# Nanobody design against a SET domain-containing protein from Brucella

Target, the Brucella SET domain-containing protein: MTAAPIRYLLSTPSFARNDAEVDFKLRPAPRRRGDKSQWVDGDGIKVRLVSRAANLRGLKQGAEIYVGYGYEHWPLSERIDASILIRMRNFNELAFQNSRI

Starting nanobody, numbered sequentially along the chain: EVQLVESGGGLVQAGGSLRLSCAASGSSESILVMGWYRQAPGKQRVVVASIFSDGATDYSNSVKGRFTISRDNAKNTVYLQMNSLKPEDTAVYYCWLVTSSGNRYWGQGTQVTVSS

Folding the sequences together gives this model.
Amino acid sequence: MTAAPIRYLLSTPSFARNDAEVDFKLRPAPRRRGDKSQWVDGDGIKVRLVSRAANLRGLKQGAEIYVGYGYEHWPLSERIDASILIRMRNFNELAFQNSRI
Amino acid sequence: EVQLVESGGGLVQAGGSLRLSCAASGSSESILVMGWYRQAPGKQRVVVASIFSDGATDYSNSVKGRFTISRDNAKNTVYLQMNSLKPEDTAVYYCWLVTSSGNRYWGQGTQVTVSS
């Protein structure tokens, strides 16, 4: 019944690699053709980029997320919509992210 | 049925202040977020500010430092203190909210006109 666990990185395409690999120490995890999971974290769980609030709507209660620096560059309406979903579904923001230096 | 009652709009000279209020009634659920959108003539409705039940706030860049949103959870009322008003702030201001179940509601809007 269950699919393998997955986590999500909230960022933009342009910031995602730095957020994932530098800030969160995620390893690149390309599959073969058509890979939709882009990294693996220290727990061995796949991490997929989310770059729009609409892509959060399908996530289950308690979904685990990384909030990248690129999230701060989402349009305000997108950040508000995401903040609503994060609270309604109690998404768990994982670990820390150092401030951008 | 949730109803939103807005007040506080009007005509004011540039540099002046107004305070908008919006009281929500008829909700049996908690209110997750309340806030304000505005719509200038011929333009799309855009977000101004929001405040979540946990106190977190967001502001558009155009109003940061001039507008302050606040909320009285006991009264289900949101306020927008608008200082240093500019002609560019002229718009219909809409109160809105989202309930804990995700239902979104809008007020009928209140006109704010800032003369130069």
């Amino acid at each position: 019944m269950t699919a393998a666990p997955i986590r999500y990185l909230l960022s933009t395409p342009s910031f995602a690699r730095n957020d994932a690999e530098v800030d969160f120490k995620l390893r690149p995890a390309p599959r073969r053709r058509g890979d939709k999971s882009q990294w693996v974290d220290g727990d061995g769980i796949k991490v997929r980029l989310v770059s729009r609030a609409a892509n959060l709507r399908g996530l289950k209660q308690g979904a685990e997320i990384y909030v990248g620096y690129g999230y701060e560059h989402w349009p305000l309406s997108e950040r508000i919509d995401a903040s609503i979903l994060i609270r309604m579904r109690n998404f768990n923001e994982l670990a820390f992210q150092n401030s951008r230096i | 049925e949730v109803q939103l009652v807005e007040s506080g709009g009007g005509l004011v000279q540039a540099g002046g202040s107004l305070r908008l209020s919006c009281a929500a009634s008829g909700s049996s659920e908690s209110i997750l977020v309340m806030g304000w959108y505005r719509q200038a003539p011929g333009k799309q409705r855009v977000v101004v500010a929001s405040i979540f039940s946990d106190g977190a706030t967001d502001y558009s860049n155009s109003v940061k430092g001039r507008f302050t949103i606040s909320r009285d959870n006991a009264k289900n009322t949101v306020y927008l203190q608008m200082n240093s008003l500019k002609p560019e702030d002229t718009a219909v201001y809409y109160c809105w909210l989202v309930t804990s179940s995700g239902n979104r509601y809008w007020g009928q809007g209140t006109q704010v006109t800032v003369s130069s």

All structures and binding effects described here are computed, not measured.

1. The model says Ser30→Pro + Tyr59→Phe strengthens the interface. Binder position 30, in CDR1, makes no lasting contact either way. In CDR2, Tyr59 only grazes target Leu76, while Phe59, lacking the hydroxyl, also brushes target Arg79. Binder Lys64 now lies near that arginine too, a normally unfavorable pairing of positive charges. These contacts do little to explain the gain, but both edits are kept and this variant becomes the current lead.

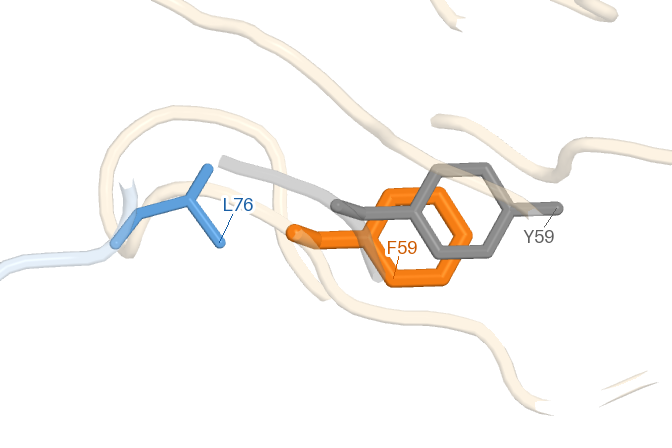
Tyr59→Phe beside target Leu76, with the old side chain in gray, the new one in orange and the target's residues in blue. These views use one predicted model apiece and draw its polar contacts as dashes; the text goes by what most predictions agree on, which may be fewer bonds.

2. The Arg104→Phe variant's predicted binding falls far below the current lead's. Binder Arg104, in CDR3, forms a salt bridge with target Asp81, and with phenylalanine there the model cannot place the nanobody reliably. The edit both removes a charge and introduces a rigid, hydrophobic ring near an acidic group, so it does not show that the salt bridge itself is needed.

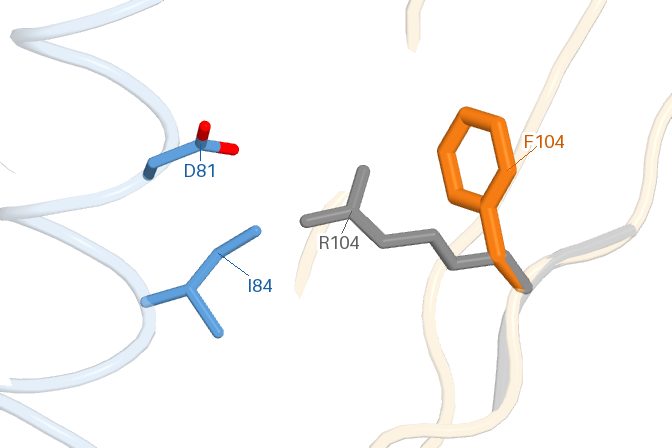
Arg104→Phe laid onto the earlier design's pose, with target Asp81 and Ile84.

3. Predicted affinity for Asp54→Gly + Ala56→Ser shows a steep decline from the current lead. In CDR2, binder Asp54 pairs its negative charge with target Arg87, which binder Ala56 touches lightly. The variant has no dependable binding geometry. Glycine removes the carboxylate and loosens the backbone, a plausible cause, although the serine may contribute.

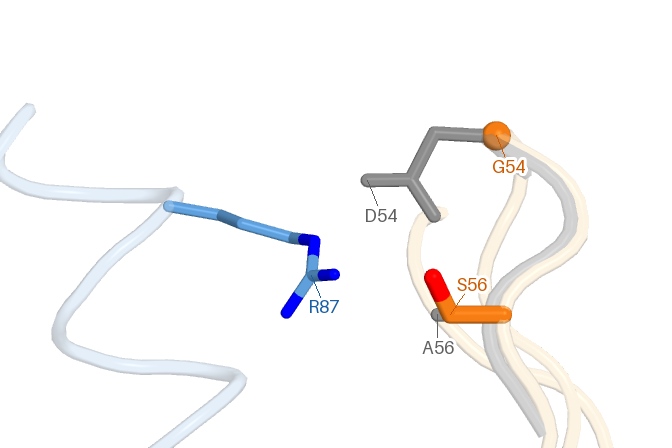
Asp54→Gly + Ala56→Ser laid onto the earlier design's pose, with target Arg87.

4. All told, the Phe52→Tyr + Ser100→Asp + Arg104→Leu variant is predicted to bind much more weakly. In the current lead, the ring of binder Phe52 in CDR2 rests against target Ser83, Ile84 and Arg87. Binder Ser100 in CDR3 skims target Met88, and binder Arg104 pairs with target Asp81. The edits add polarity beside hydrophobic residues and put a hydrocarbon beside an acid. No trustworthy pose results, and the blame cannot be divided.

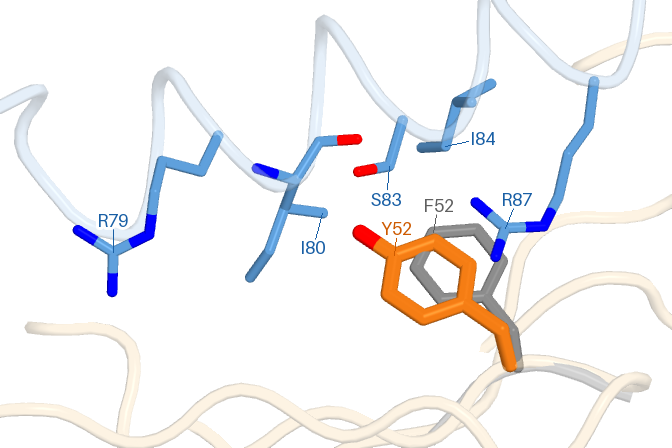
Phe52→Tyr laid onto the earlier design's pose, with target Arg79, Ile80, Ser83, Ile84 and Arg87.

5. According to the model, Val98→Tyr greatly weakens the interface. Binder Val98, in CDR3, sits against target Ile84, a match of two compact, branched hydrocarbons. With tyrosine, the nanobody's placement becomes uncertain. The likely reading is that this spot has too little room for a large ring with a polar tip.

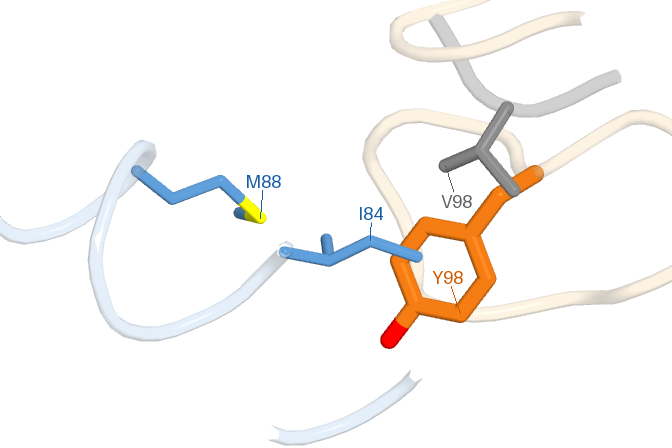
Val98→Tyr with target Ile84 and Met88.

6. In predicted binding, the Phe52→Leu variant underperforms the current lead by a wide margin. The binder's contacts from this position to target Ser83, Ile84 and Arg87 give way to an unresolved pose. Since leucine is also hydrophobic, the result suggests that shape matters. A flat ring can cover a helix surface and lie along an arginine in a way that a smaller, branched side chain cannot.

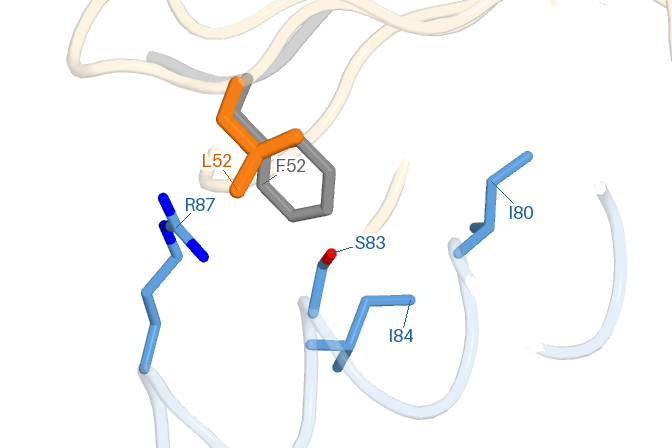
Phe52→Leu with target Ile80, Ser83, Ile84 and Arg87.

7. The computed affinity of Phe59→Tyr + Asn103→Asp marks a decline from the current lead. The restored binder Tyr59 still grazes target Leu76 but no longer reaches target Arg79, and binder Lys64 is no longer close to that arginine. Binder position 103, in CDR3, has no persistent contact as either residue. The result is consistent with a preference for Phe59, though the added negative charge could also be responsible.

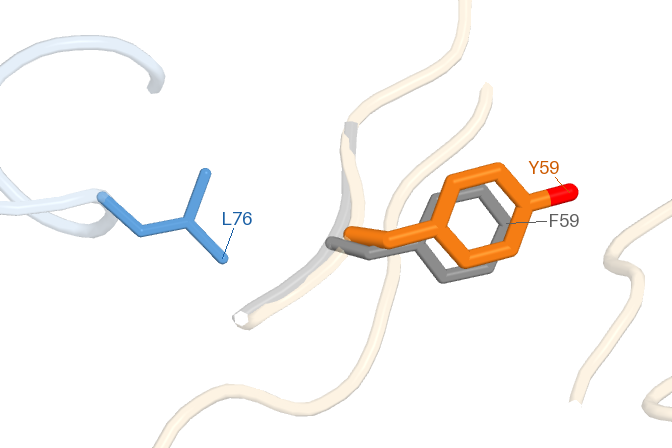
Phe59→Tyr with target Leu76.

8. On balance, the Leu32→Arg variant is expected to bind far more weakly. Binder Leu32, in CDR1, lies against target Ile84 and Arg87, whereas the variant yields no credible docked arrangement. Arginine would put a charge against the isoleucine and bring it close to another positive group, so both burial and repulsion probably count against it.

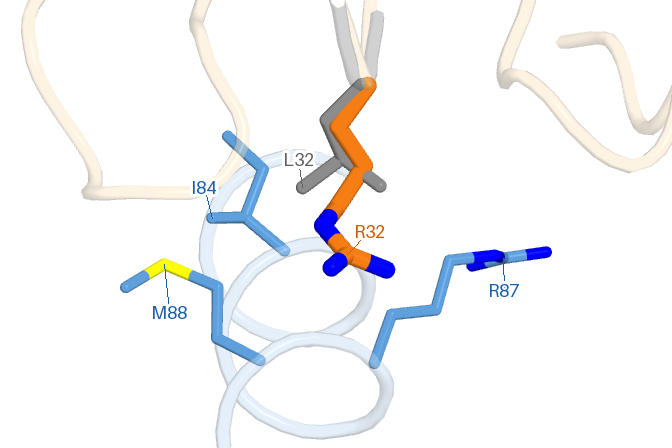
Leu32→Arg laid onto the earlier design's pose, with target Ile84, Arg87 and Met88.

9. The model says Phe52→Arg + Ser53→Asp + Ser100→Asp severely weakens the interface. Binder Ser53, in CDR2, has no regular target partner, and binder Ser100 only just reaches target Met88, but binder Phe52 covers target Ser83, Ile84 and Arg87. With charges at all three positions, the model finds no convincing pose. Loss of the ring is the leading suspect, given variant 6, but is not isolated here.

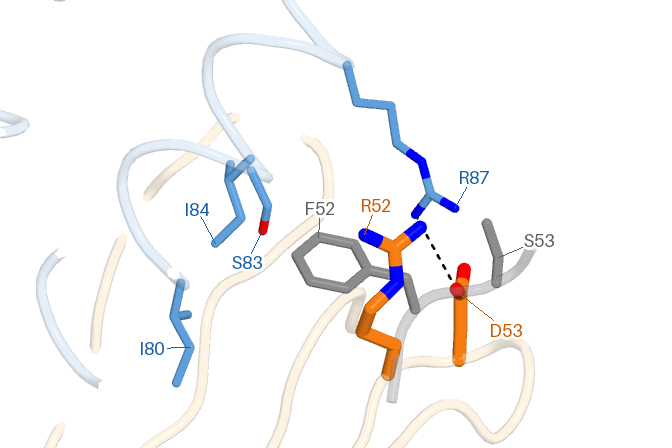
Phe52→Arg + Ser53→Asp with target Ile80, Ser83, Ile84 and Arg87.

10. The Ser53→Asp + Ser100→Thr + Arg104→Gln variant's predicted binding outperforms the current lead's. Binder position 53 still has no stable contact, and Thr100 brushes target Met88 as serine did. Binder Gln104 gives up the salt bridge to target Asp81 without finding a new partner. Elsewhere, binder Leu32 gains contact with target Met88, and framework Val47 with target Ser77, which suggests a small resettling of the interface.

No single edit can take the credit, but the bridge to target Asp81 is evidently dispensable in this setting. Polar glutamine may suit binder position 104 better than the hydrophobic residues of variants 2 and 4. All three edits pass into the current lead.

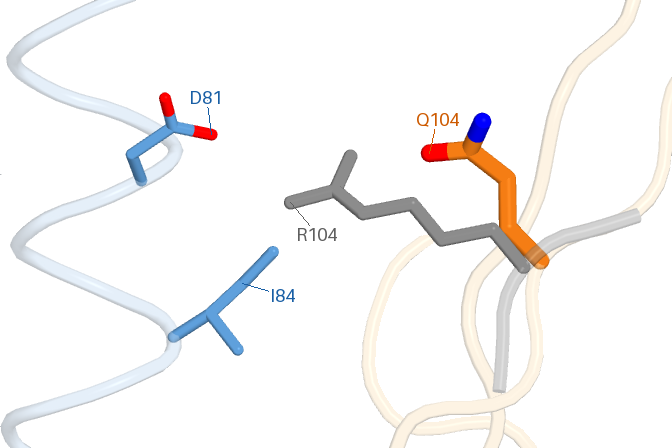
Arg104→Gln with target Asp81 and Ile84.

11. Modelled affinity for Phe52→Tyr + Asp58→Ile + Phe59→Trp drops sharply from the current lead. Binder Tyr52 hydrogen-bonds to the backbone of target Ile80 and stays against Ser83 and Arg87, but lets go of Ile84. In CDR2, binder Asp58 had contacted target Leu76 and formed a salt bridge with Arg79; Ile58 offers only nonpolar contact with those residues and Ile80. Binder Trp59 loses the backbone hydrogen bond that Phe59 now makes to target Arg79, and merely grazes Leu76.

Binder Trp96 in CDR3 gains target Ile84, but the binder's Leu32, Val47 and Ser50 part from target Met88, Ser77 and Ile80, respectively. The new contacts apparently cannot repay these losses.

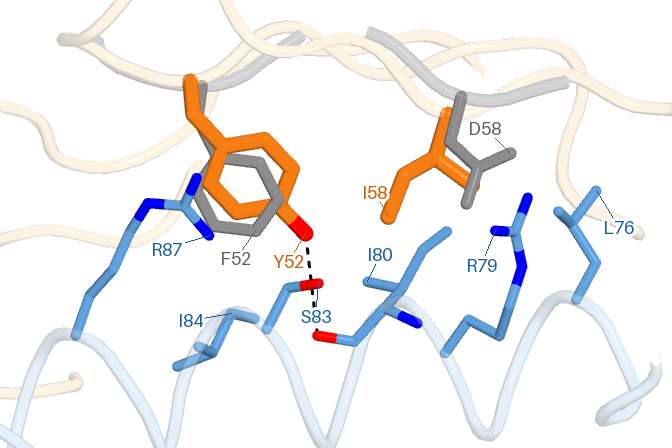
Phe52→Tyr + Asp58→Ile with target Leu76, Arg79, Ile80, Ser83, Ile84 and Arg87.

12. All told, the Asp58→Ser variant is predicted to bind more weakly. Short, neutral serine loses the binder's salt bridge to target Arg79 and keeps only a faint touch on Leu76. Binder Trp96 gains target Ile84 and binder Lys64 is no longer near target Arg79, but binder Leu32 loses target Met88. This lone edit supports the idea that an acid at position 58 helps secure the nanobody.

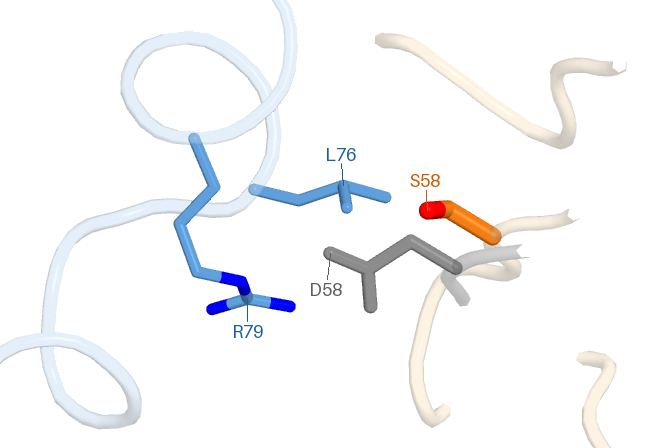
Asp58→Ser with target Leu76 and Arg79.

13. In the model, Gly102→Leu strengthens the interface. Binder Gly102, in CDR3, is marginally in contact with target Met88, and leucine reaches lightly to both Ile84 and Met88. Meanwhile binder Leu32 loses its contact with target Arg87, and binder Val98 with target Ile84. The contacts alone do not settle why this helps, but leucine may shield the hydrophobic patch or restrain a loop that glycine leaves flexible. The edit joins the current lead.

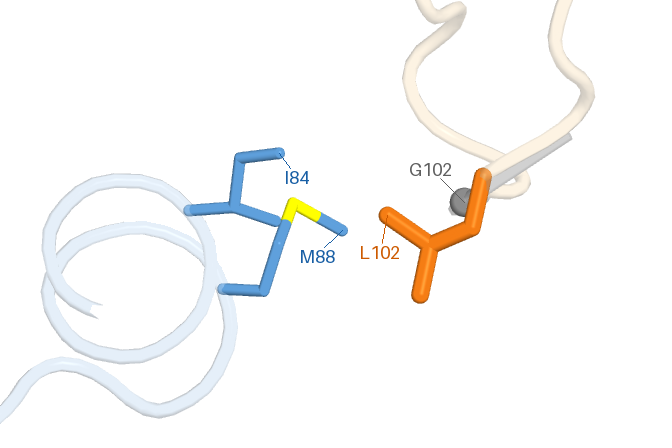
Gly102→Leu with target Ile84 and Met88.

14. The Leu32→Met + Ser50→Phe + Phe52→Glu variant's computed binding trails the current lead's badly. Before the edits, binder Leu32 meets target Ile84 and Met88, binder Ser50 in CDR2 sits against target Ile80, and binder Phe52 spans target Ser83, Ile84 and Arg87. Afterwards the pose is indeterminate. Methionine is a mild change, but a ring at 50 may crowd the interface, and glutamate at 52 puts a charge on a largely nonpolar surface.

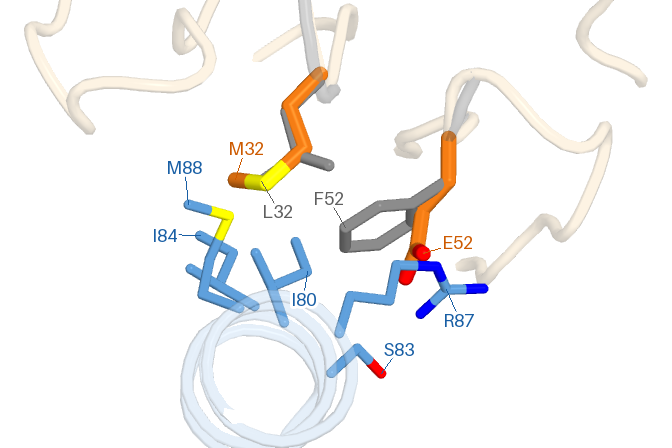
Phe52→Glu + Leu32→Met laid onto the earlier design's pose, with target Ile80, Ser83, Ile84, Arg87 and Met88.

15. Predicted affinity for Phe52→Ile + Phe59→Leu shows a large decline from the current lead. Binder Phe52 had covered target Ser83, Ile84 and Arg87, and the backbone of binder Phe59 had hydrogen-bonded to target Arg79. With both rings gone, the model settles on no reliable complex. Leucine could in principle keep a backbone bond, so suspicion falls more on position 52, without proof.

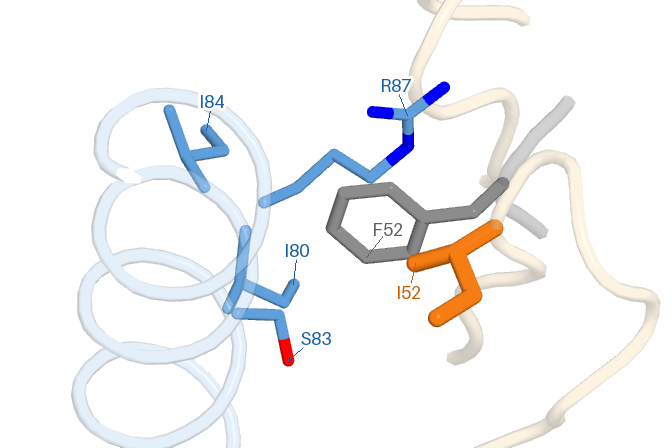
Phe52→Ile with target Ile80, Ser83, Ile84 and Arg87.

16. Overall, the Phe52→Trp + Leu102→Phe variant is expected to bind much more weakly. Both edits enlarge binder side chains around target Ile84, which Phe52 lies against and Leu102 lightly touches. The new contacts cannot be read because the pose is too uncertain. Crowding at either site is plausible, and keeping position 52 aromatic is not enough to preserve binding in this predicted pair of changes.

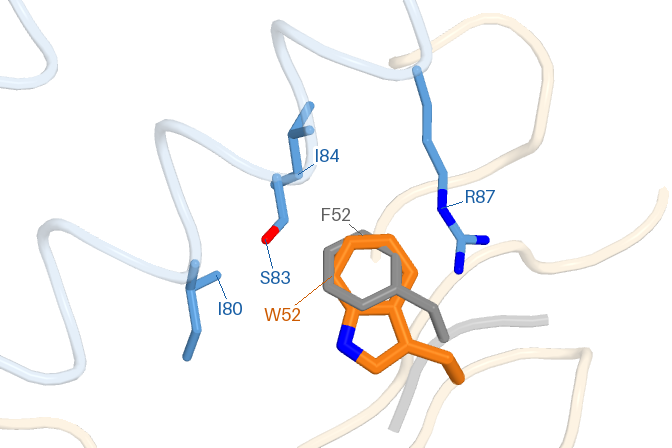
Phe52→Trp with target Ile80, Ser83, Ile84 and Arg87.

17. The model says Phe52→Leu, now made in the updated current lead, greatly weakens the interface. This time the contacts can be read: binder Leu52 retains target Ser83 but loses Ile84 and Arg87. Binder Leu32 moves against target Arg87, and binder Asp53 forms a salt bridge with it, yet these gains do not compensate. As in variant 6, the ring's broad coverage appears to be what matters.

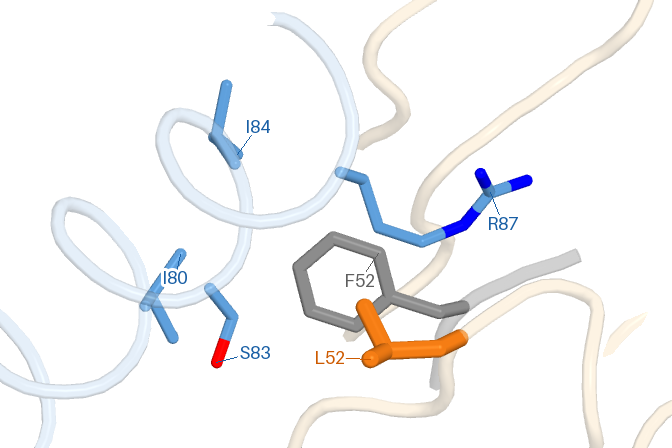
Phe52→Leu with target Ile80, Ser83, Ile84 and Arg87.

18. The Phe52→Trp + Asp58→Tyr + Trp96→Ile variant's predicted binding falls well short of the current lead's. The edits replace the binder's ring over target Ser83, Ile84 and Arg87, remove its acid paired with target Arg79, and shrink a side chain that grazes target Ile80. No dependable pose emerges. Positions 52 and 58 have each been sensitive to a lone edit, so little can be concluded about Trp96.

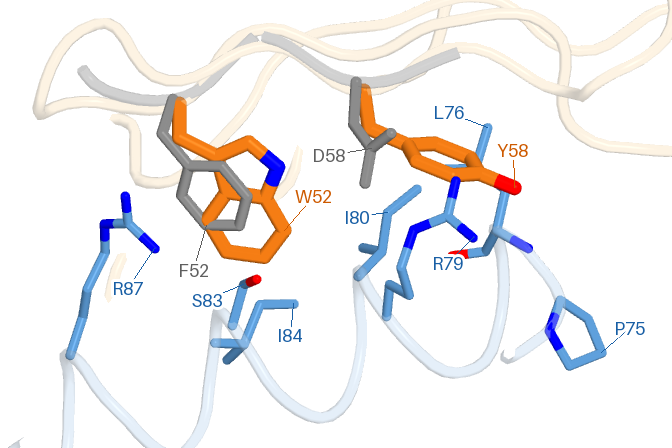
Phe52→Trp + Asp58→Tyr laid onto the earlier design's pose, with target Pro75, Leu76, Arg79, Ile80, Ser83, Ile84 and Arg87.

19. Computed affinity for Asp54→Trp declines steeply from the current lead. Binder Trp54 lies against target Arg87 in place of the salt bridge. Binder Asp53 now pairs with that arginine and binder Leu32 contacts it, but binder Phe52 loses it. A substitute salt bridge thus seems insufficient. Together with variant 3, this suggests that Asp54 holds target Arg87 in an arrangement that also suits Phe52.

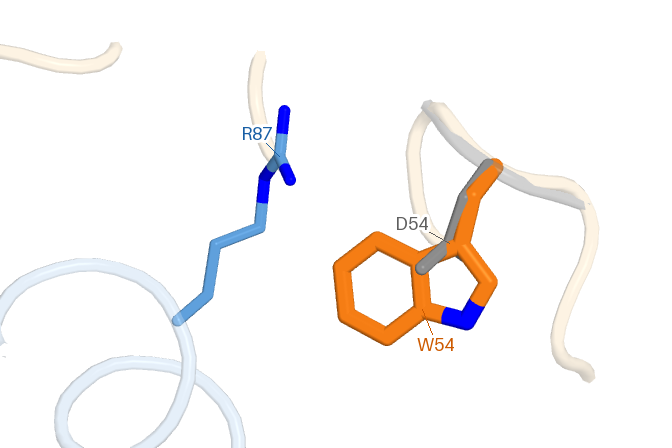
Asp54→Trp with target Arg87.

The best design overall is variant 13, which carries Ser30→Pro + Ser53→Asp + Tyr59→Phe + Ser100→Thr + Gly102→Leu + Arg104→Gln. It is predicted to bind far better than the starting nanobody, and its modelled interface is moderately confident.

Final nanobody: EVQLVESGGGLVQAGGSLRLSCAASGSSEPILVMGWYRQAPGKQRVVVASIFDDGATDFSNSVKGRFTISRDNAKNTVYLQMNSLKPEDTAVYYCWLVTTSLNQYWGQGTQVTVSS

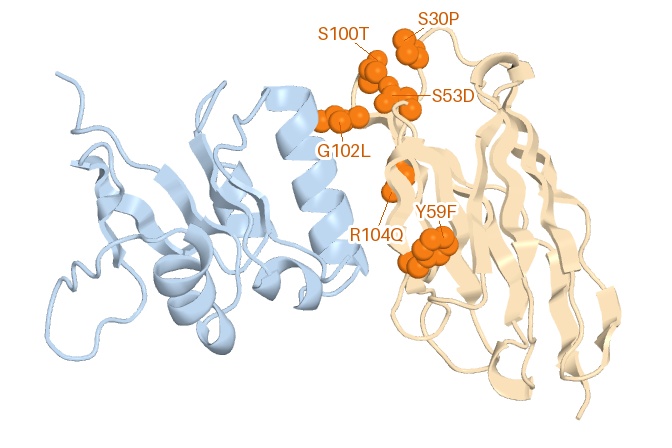
The whole final complex, with the target in pale blue, the binder in pale orange and side chains that differ from the start as orange spheres.

The predictions favor a binder that covers the helical target surface from Leu76 to Met88 with well-fitted hydrophobic groups and meets its arginines with acids. Binder Phe52 is central, lying across target Ser83, Ile84 and Arg87. Every variant replacing it fares far worse, although only leucine is tested alone. Around it, binder Leu32 and Val33 cover target Ile84, with Leu32 also reaching Met88. Binder Val47 meets target Leu76, Ser77 and Ile80, and the small Ser50 fits against Ile80.

The favored charge pairs are binder Asp54 with target Arg87 and binder Asp58 with target Arg79, the latter joined by a backbone hydrogen bond from binder Phe59. At the edge, leucine is preferred to glycine at binder position 102, and glutamine is accepted at 104 without a bridge to target Asp81. The predictions argue against replacing Phe52, removing the acid at 54 or 58, placing a positive charge at 32, or putting a bulky ring at 98 or 104.